The starting design is a nanobody modelled against a FeoA domain-containing protein from Arsenicicoccus. It sits mainly on the target's loops, using CDR2, CDR3, part of CDR1 and one face of its framework.

Target sequence: MPSLEDRVPLGSAPLRAPARVVEVVAAAAPRRRLAELGLRPGAVVQARSRTSGGGRVVAVDGSRIALDRATVSGLIVELADAELADVELTDVEGSAR

Starting nanobody: QVKLEESGGGLVQAGRSLRLSCAASEHISSLIWMGWFRQAPGKERESVAVIMVPSGRTSYADSVKGRFTISRDNAKKTLYLQMNSLKPEDTAVYYCAAESYEGPIEESWGQGTQVTVSS

Predicted structure:
Amino acid sequence: MPSLEDRVPLGSAPLRAPARVVEVVAAAAPRRRLAELGLRPGAVVQARSRTSGGGRVVAVDGSRIALDRATVSGLIVELADAELADVELTDVEGSAR
Amino acid sequence: QVKLEESGGGLVQAGRSLRLSCAASEHISSLIWMGWFRQAPGKERESVAVIMVPSGRTSYADSVKGRFTISRDNAKKTLYLQMNSLKPEDTAVYYCAAESYEGPIEESWGQGTQVTVSS
């Protein structure tokens, strides 16, 4: 299972690595607008270039969207395709190590 | 910001291996993530392999899965990329990058090291 310690704001996500949105920390109206753009829990995104002022361009659903600093600090993500060889495989298979 | 210095690049024959190293100026525990990126002439920089520091979980580009392995040595403050079964398509400048919990919210980059794979 992914741990909370791997969850980071989109502003701190690795460049161009697939990431899954796990939480959107925003008021209801901004959260709804983000969801309409495809930025909802479960969505897979990639962080792209940084914008002036601390925002980021993200790739989602085949589009690129510029997000400001406040928005990227509220989009909490984790690596989407992360391999669990060091941790999760050990826990599941226990006896192999 | 963390300072990063790559080494280990060079000219190698297709099918051979190289190991890249990236020395960090900070203990790895102070980093959110570390990773390897590459840029071939005329192309955008792409993610090759990333490790999330707290868990050790890794992500690889599809084009390198099964051939490249990212790893780290916390005592030496060093990130590695073991590159096996190299192909001409792997030719690029390879960069180390990381983001620290301390300092500005942005990644730091090394200077890059050239990897050239001849057929």
């Amino acid at each position: 299972m992914p741990s909370l310690e791997d969850r980071v704001p989109l502003g701190s996500a690795p460049l161009r690595a697939p990431a899954r949105v796990v939480e959107v920390v925003a008021a209801a109206a901004p959260r709804r607008r983000l969801a309409e753009l495809g930025l909802r829990p479960g969505a897979v995104v990639q962080a792209r270039s940084r914008t002036s002022g601390g925002g980021r361009v993200v790739a989602v659903d085949g589009s690129r969207i510029a997000l400001d600093r406040a928005t990227v600090s509220g989009l909490i993500v984790e690596l989407a395709d992360a391999e669990l060889a060091d941790v999760e495989l050990t826990d599941v298979e226990g006896s192999a190590r | 910001q963390v300072k990063l210095e790559e080494s280990g690049g060079g000219l190698v024959q297709a099918g051979r291996s190289l190991r890249l190293s990236c020395a960090a100026s900070e203990h790895i525990s102070s980093l959110i993530w570390m990773g390897w990126f590459r840029q071939a002439p005329g192309k955008e920089r792409e993610s090759v392999a990333v490790i999330m520091v707290p868990s050790g979980r890794t992500s690889y580009a599809d084009s390198v899965k099964g051939r490249f392995t990212i790893s780290r040595d916390n005592a030496k403050k060093t990130l590695y990329l073991q590159m096996n079964s190299l192909k001409p398509e792997d030719t690029a400048v390879y960069y180390c990058a990381a983001e620290s919990y301390e300092g500005p919210i942005e990644e730091s980059w090394g200077q890059g090291t050239q990897v050239t794979v001849s057929s």

Residues are numbered sequentially along each chain, not by an antibody scheme. All structures and outcomes here come from computation, not from an assay.

The binder's Trp33, Val50 and Met52 gather around the target's Pro14, and its framework Glu44 forms salt bridges with the target's Arg16 and Arg64. CDR2 reaches the target's Asp6 and Glu83, while CDR3 meets its Arg50. Each candidate carries swaps in the binder and is compared with the parent, the best design so far.

## Positions 105 and 107

Do I105D and E107Q make a better, worse or equivalent binder? A worse one, by prediction. Asp105 trades a backbone hydrogen bond to the target's Arg50 for salt bridges with its Arg56 and Arg69. Neutral Gln107 loses the Arg50 salt bridge and meets the target's Leu15 instead. The pose shifts and sheds packing on the target's Pro14, Leu15 and Arg16, which may outweigh the new bridges.

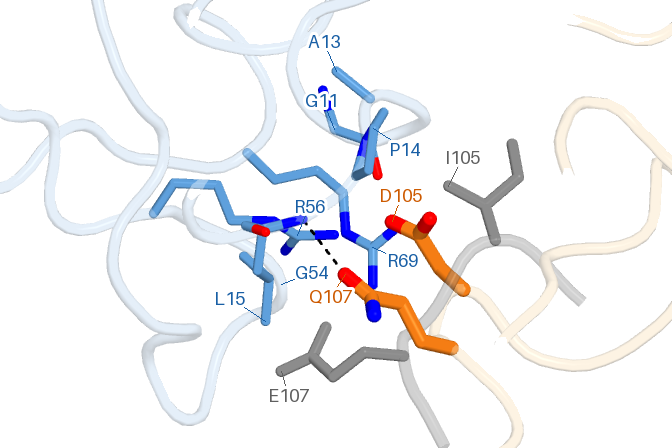
I105D and E107Q near the target's Leu15, Arg56 and Arg69, with old side chains gray, new ones orange and target residues blue. Each close-up shows one of several predicted models, with close polar atoms joined by dashes; the description keeps to bonds found in a majority of the models.

## Positions 50 and 59

How do V50T and S59D change affinity? They are predicted to lower it sharply, and no reliable pose emerges. In the parent, Val50 rests on the target's Pro14 and Ser59 on its Leu79. A hydroxyl and a charge may both sit poorly against these nonpolar partners.

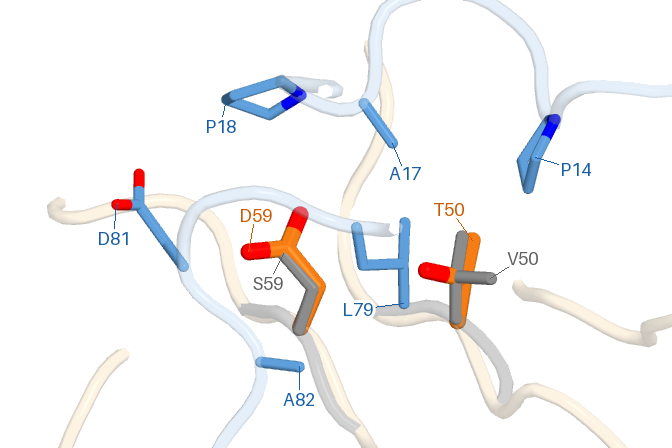
V50T and S59D laid onto the parent's pose, near the target's Pro14 and Leu79.

## Positions 55 and 99

What do S55N and E99T do to the interaction? It is greatly diminished in the model, which cannot place the binder with confidence. Ser55 normally hydrogen bonds to the target's Asp6, while Glu99 links its Ser12 and Arg50. Short, neutral threonine cannot supply that salt bridge, though either swap could be responsible.

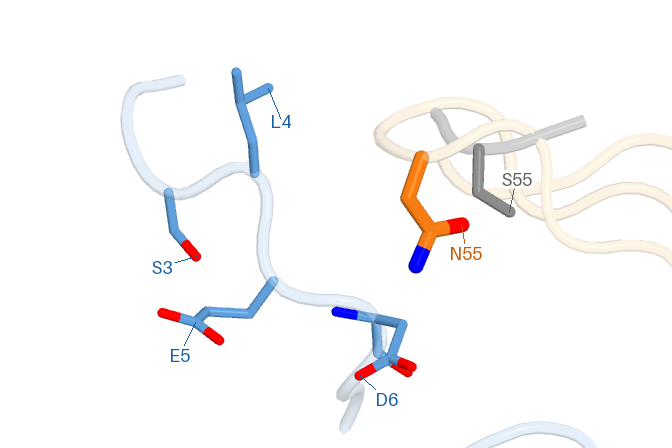
S55N beside the target's Glu5 and Asp6.

## Positions 57 and 106

If we make R57F and E106Q, do we lose affinity? Yes, predicted affinity falls steeply, leaving the pose uncertain. The swaps remove Arg57's salt bridge with the target's Asp6 and neutralize Glu106 beside its Arg50. Both plausibly weaken the charge match.

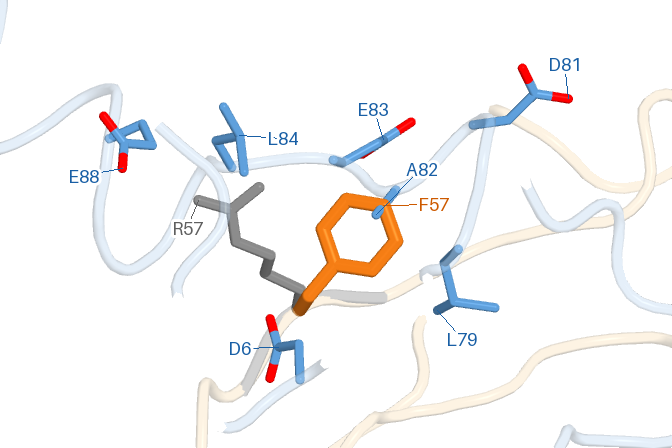
R57F laid onto the parent's pose, near the target's Asp6 and Ala82.

## Positions 58 and 59

Is the binder better, worse or equivalent with T58V and S59N? Better, in the model, and this candidate becomes the parent. Val58 keeps the backbone pairing with the target's Glu83 and adds nonpolar contact with its Ala85. Asn59 still touches the target's Leu79, now reaches its Pro18, and hydrogen bonds to its backbone at Ala80 and Asp81. Both additions may help.

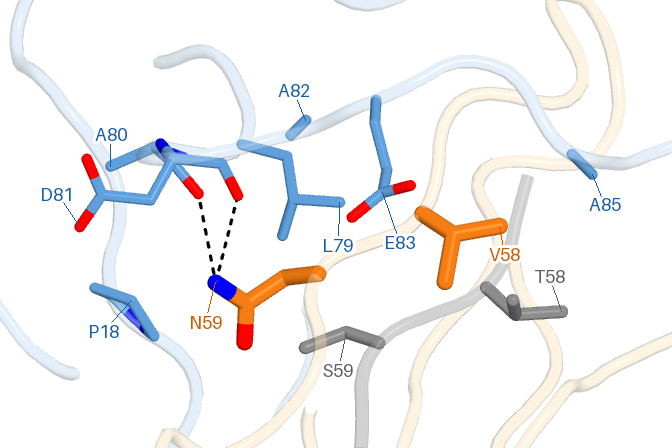
T58V and S59N along the target's Pro18, Leu79, Ala80, Asp81 and Ala85.

## Positions 50 and 54

How does affinity respond to V50L and P54K? It is predicted to drop. Leu50 extends from the target's Pro14 to its Ala17, and Lys54 lies against its Glu5 as proline did. However, the binder's Asn59 loses the target's Pro18 and Ala80, so the bulkier leucine may be displacing a neighbor.

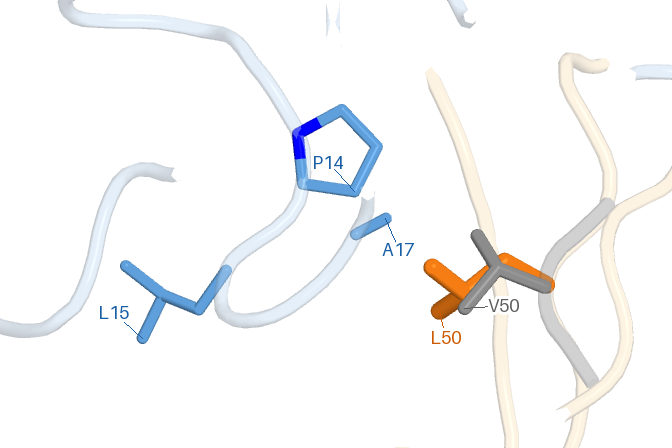
V50L beside the target's Pro14 and Ala17.

## Positions 33 and 54

How do W33Y and P54Y alter the interaction? The modelled interaction is much weaker, and the pose moves. Tyr33 still covers the target's Ala13 and Pro14 but lacks tryptophan's hydrogen bond to the backbone of its Ser12. Tyr54 keeps contact with the target's Glu5. The missing bond suggests that an aromatic ring alone may not suffice at 33.

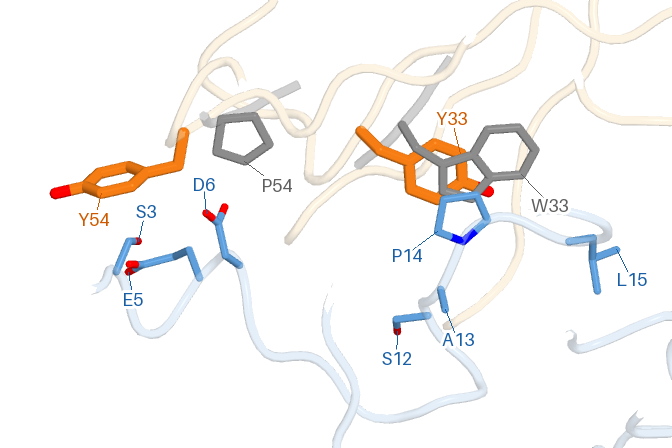
W33Y and P54Y near the target's Glu5, Ser12, Ala13 and Pro14.

## Positions 55 and 57

Do S55D and R57Y cost affinity? Yes, heavily by prediction, with no dependable pose. In this parent, Ser55 bonds to the target's Asp6 and Arg57 to the backbone of its Ala82. Adding an acid and removing a base probably creates repulsion along this acidic surface.

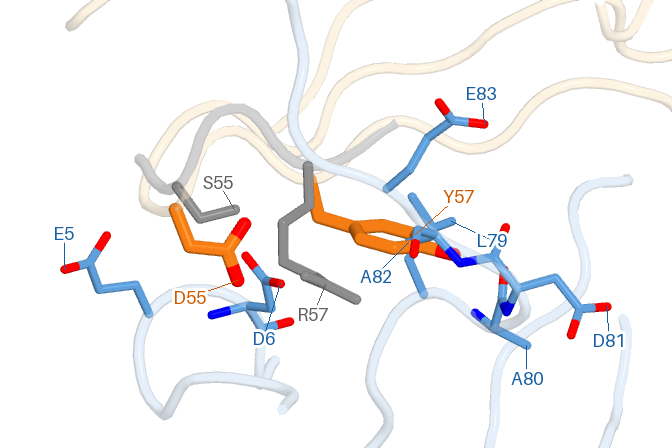
S55D and R57Y laid onto the parent's pose, near the target's Asp6 and Ala82.

## Positions 58 and 106

Do V58T and E106F leave the binder better, worse or equivalent? Far worse, as computed, and its placement is unresolved. Threonine puts a hydroxyl where Val58 meets the target's Ala85, and phenylalanine removes the acid beside its Arg50. Their effects cannot be separated.

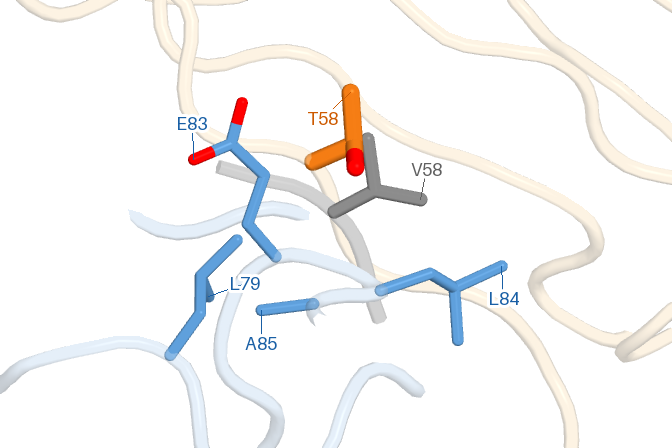
V58T beside the target's Glu83 and Ala85.

## Positions 33 and 99

What happens to affinity with W33F and E99R? Predicted affinity plunges, and no trustworthy pose remains. Trp33 and Glu99 both hydrogen bond to the target's Ser12 in the parent. Phenylalanine's ring cannot do so, and arginine may be repelled by the target's nearby Arg50.

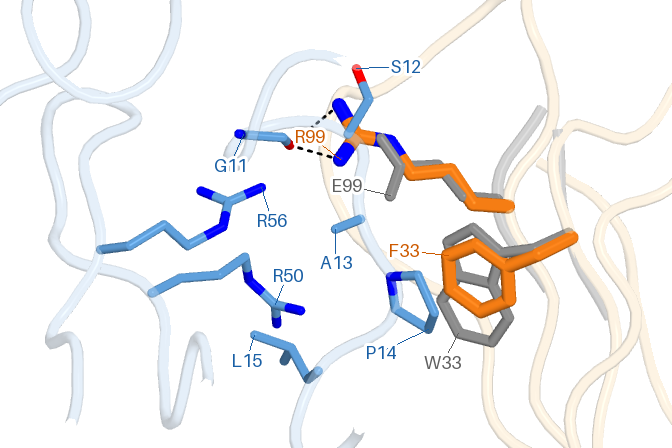
W33F and E99R near the target's Ser12, Pro14 and Arg50.

## Positions 52 and 107

What effect do M52L and E107K have on the interaction? It is severely weakened in the prediction, without a settled pose. Flexible Met52 spans the target's Asp6, Pro14 and Leu79, which branched leucine may struggle to match. Lysine puts a like charge where Glu107 paired with the target's Arg50.

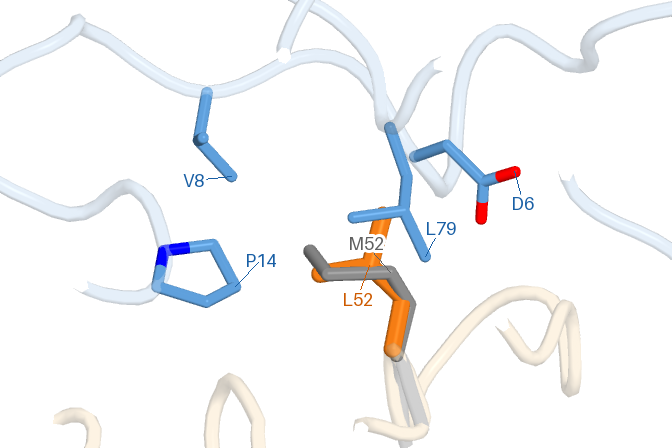
M52L laid onto the parent's pose, among the target's Asp6, Val8, Pro14 and Leu79.

## Positions 54 and 59

If we make P54R and N59S, is affinity lost? No, predicted affinity holds about level, and the parent stays. Arg54 only grazes the target's Glu5. Ser59 keeps the target's Leu79 but gives up its Pro18 and both backbone bonds. The contacts do not explain why this costs so little.

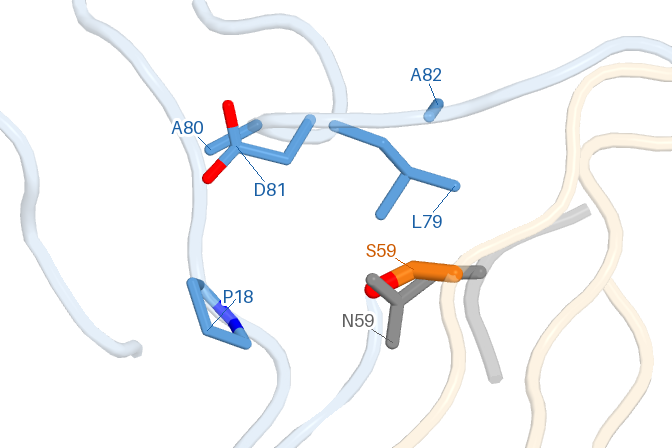
N59S near the target's Pro18, Leu79, Ala80 and Asp81.

## Positions 32 and 55

Is a candidate with I32T and S55G better, worse or equivalent? Much worse, by prediction, with no firm pose. Ile32 only brushes the target's Val8 and Ser12. Glycine removes Ser55's hydrogen bond to the target's Asp6 and may loosen CDR2, making it the likelier cause.

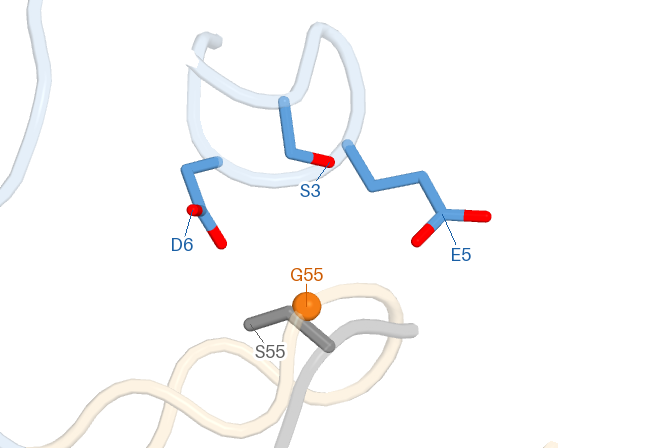
S55G near the target's Ser3, Glu5 and Asp6.

## Positions 51 and 55

How do I51V and S55F affect affinity? They are expected to reduce it greatly, and the pose is again uncertain. Ile51 hardly reaches the target's Ala85, though trimming it could disturb the binder's core. Phe55 offers the target's Asp6 a nonpolar ring in place of a hydrogen bond donor.

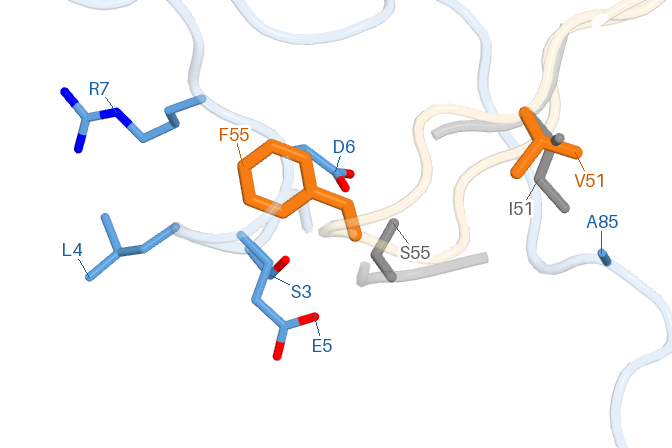
I51V and S55F laid onto the parent's pose, near the target's Asp6 and Ala85.

## Positions 54 and 105

How does the interaction change with P54K and I105V? It is enhanced in the model, and both swaps carry forward. Lys54 only skims the target's Glu5, while Val105 retains the backbone bond to its Arg50. No new contact explains the gain, though lysine's charge may suit its acidic surroundings. P54K also appeared in the weaker V50L candidate, so the accompanying swap seems to matter.

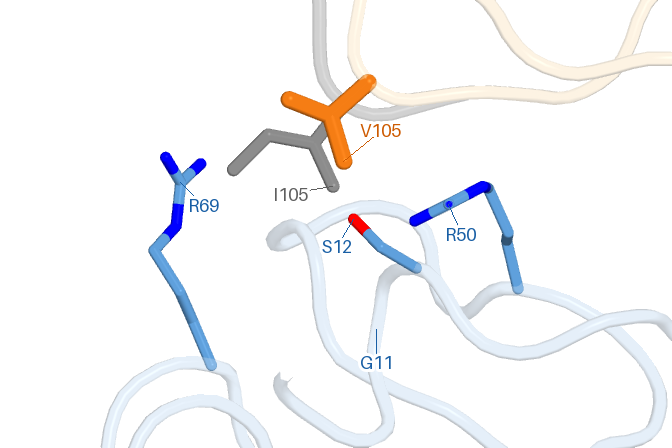
I105V near the target's Ser12 and Arg50.

## Positions 58 and 99

Do we give up affinity with V58T and E99V? Yes, the predicted loss is large. Thr58 keeps the backbone pairing with the target's Glu83 and even adds a hydrogen bond there. Val99 loses both the hydrogen bond to the target's Ser12 and the salt bridge with its Arg50, the more probable source of harm.

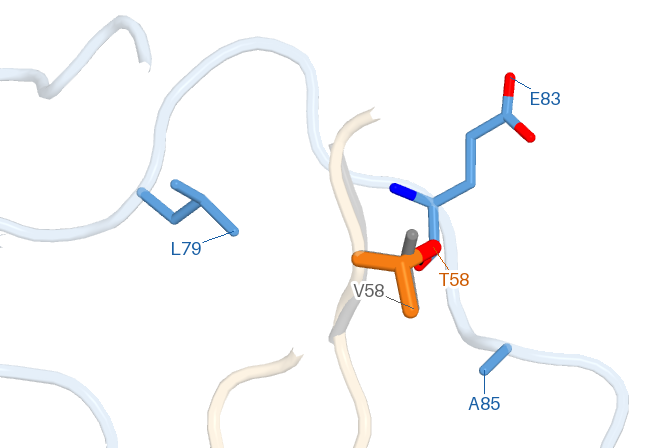
V58T near the target's Leu79, Glu83 and Ala85.

## Positions 32 and 106

Do I32V and E106L give a better, worse or equivalent binder? Worse, according to the model. Val32 remains as peripheral as isoleucine, but Leu106 has no stable hold on the target, and the binder's Val105 loses its bond to the target's Arg50. Glu106 probably helps keep CDR3 against that arginine.

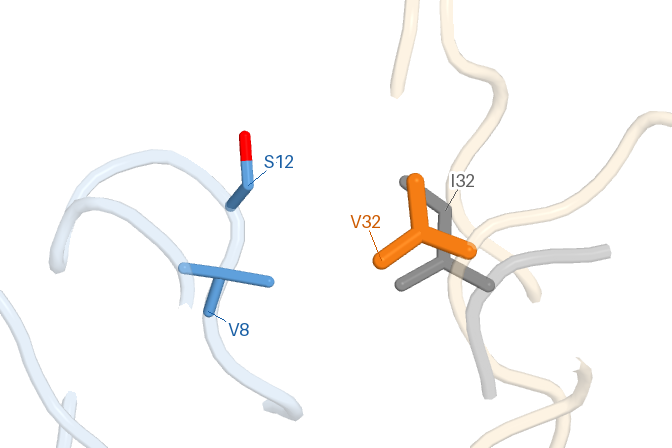
I32V near the target's Val8 and Ser12.

## Positions 55 and 56

How do S55R and G56D change affinity? They are predicted to raise it, and both are kept. Where serine offered a hydrogen bond, Arg55 forms a salt bridge and a backbone bond with the target's Asp6, lies along its Glu5 and bonds to the backbone of its Ser3. Asp56 preserves the backbone pairing with the target's Ala85 and adds packing there. The binder's Arg57 gives up its own bridge to Asp6, but the wider reach of Arg55 plausibly compensates.

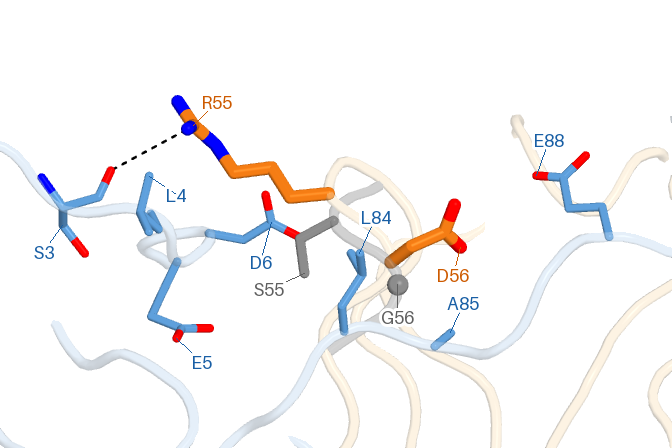
S55R and G56D near the target's Ser3, Glu5, Asp6 and Ala85.

## What the predictions favor

The best design overall carries P54K, S55R, G56D, T58V, S59N and I105V. It is predicted to bind far better than the starting nanobody, with a confidently modelled interface.

Final nanobody: QVKLEESGGGLVQAGRSLRLSCAASEHISSLIWMGWFRQAPGKERESVAVIMVKRDRVNYADSVKGRFTISRDNAKKTLYLQMNSLKPEDTAVYYCAAESYEGPVEESWGQGTQVTVSS

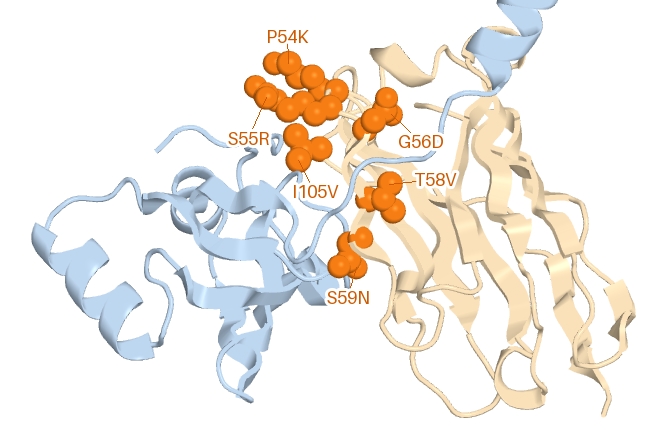
The whole final complex, with the target pale blue, the binder pale orange and the changed side chains as orange spheres.

Because swaps came in pairs, individual preferences are inferences. The predictions favor positive charge facing the target's Glu5 and Asp6, supplied by the binder's Arg55 and Arg57, with Lys54 alongside. They favor acids facing the target's arginines: Glu99, Glu106 and Glu107 around Arg50, and the untested Glu44 toward Arg16, Arg48 and Arg64.

Between these charged patches, the target's Pro14 and Leu79 suit nonpolar cover from the binder's Trp33, Val50 and Met52. Binder positions 56 and 58 pair backbone to backbone with the target's Ala85 and Glu83, with valine favored at 58. Position 59 accepts a small, neutral polar residue, and 105 a branched nonpolar one that keeps its backbone bond to the target's Arg50.

The predictions argue against removing or reversing the CDR3 acids, replacing Arg57 with an aromatic residue, or disturbing the side chains around the target's Pro14. At binder position 55, candidates with asparagine, aspartate, glycine or phenylalanine all fare badly, so this target appears to want serine's hydroxyl there or, better, the reach and charge of arginine.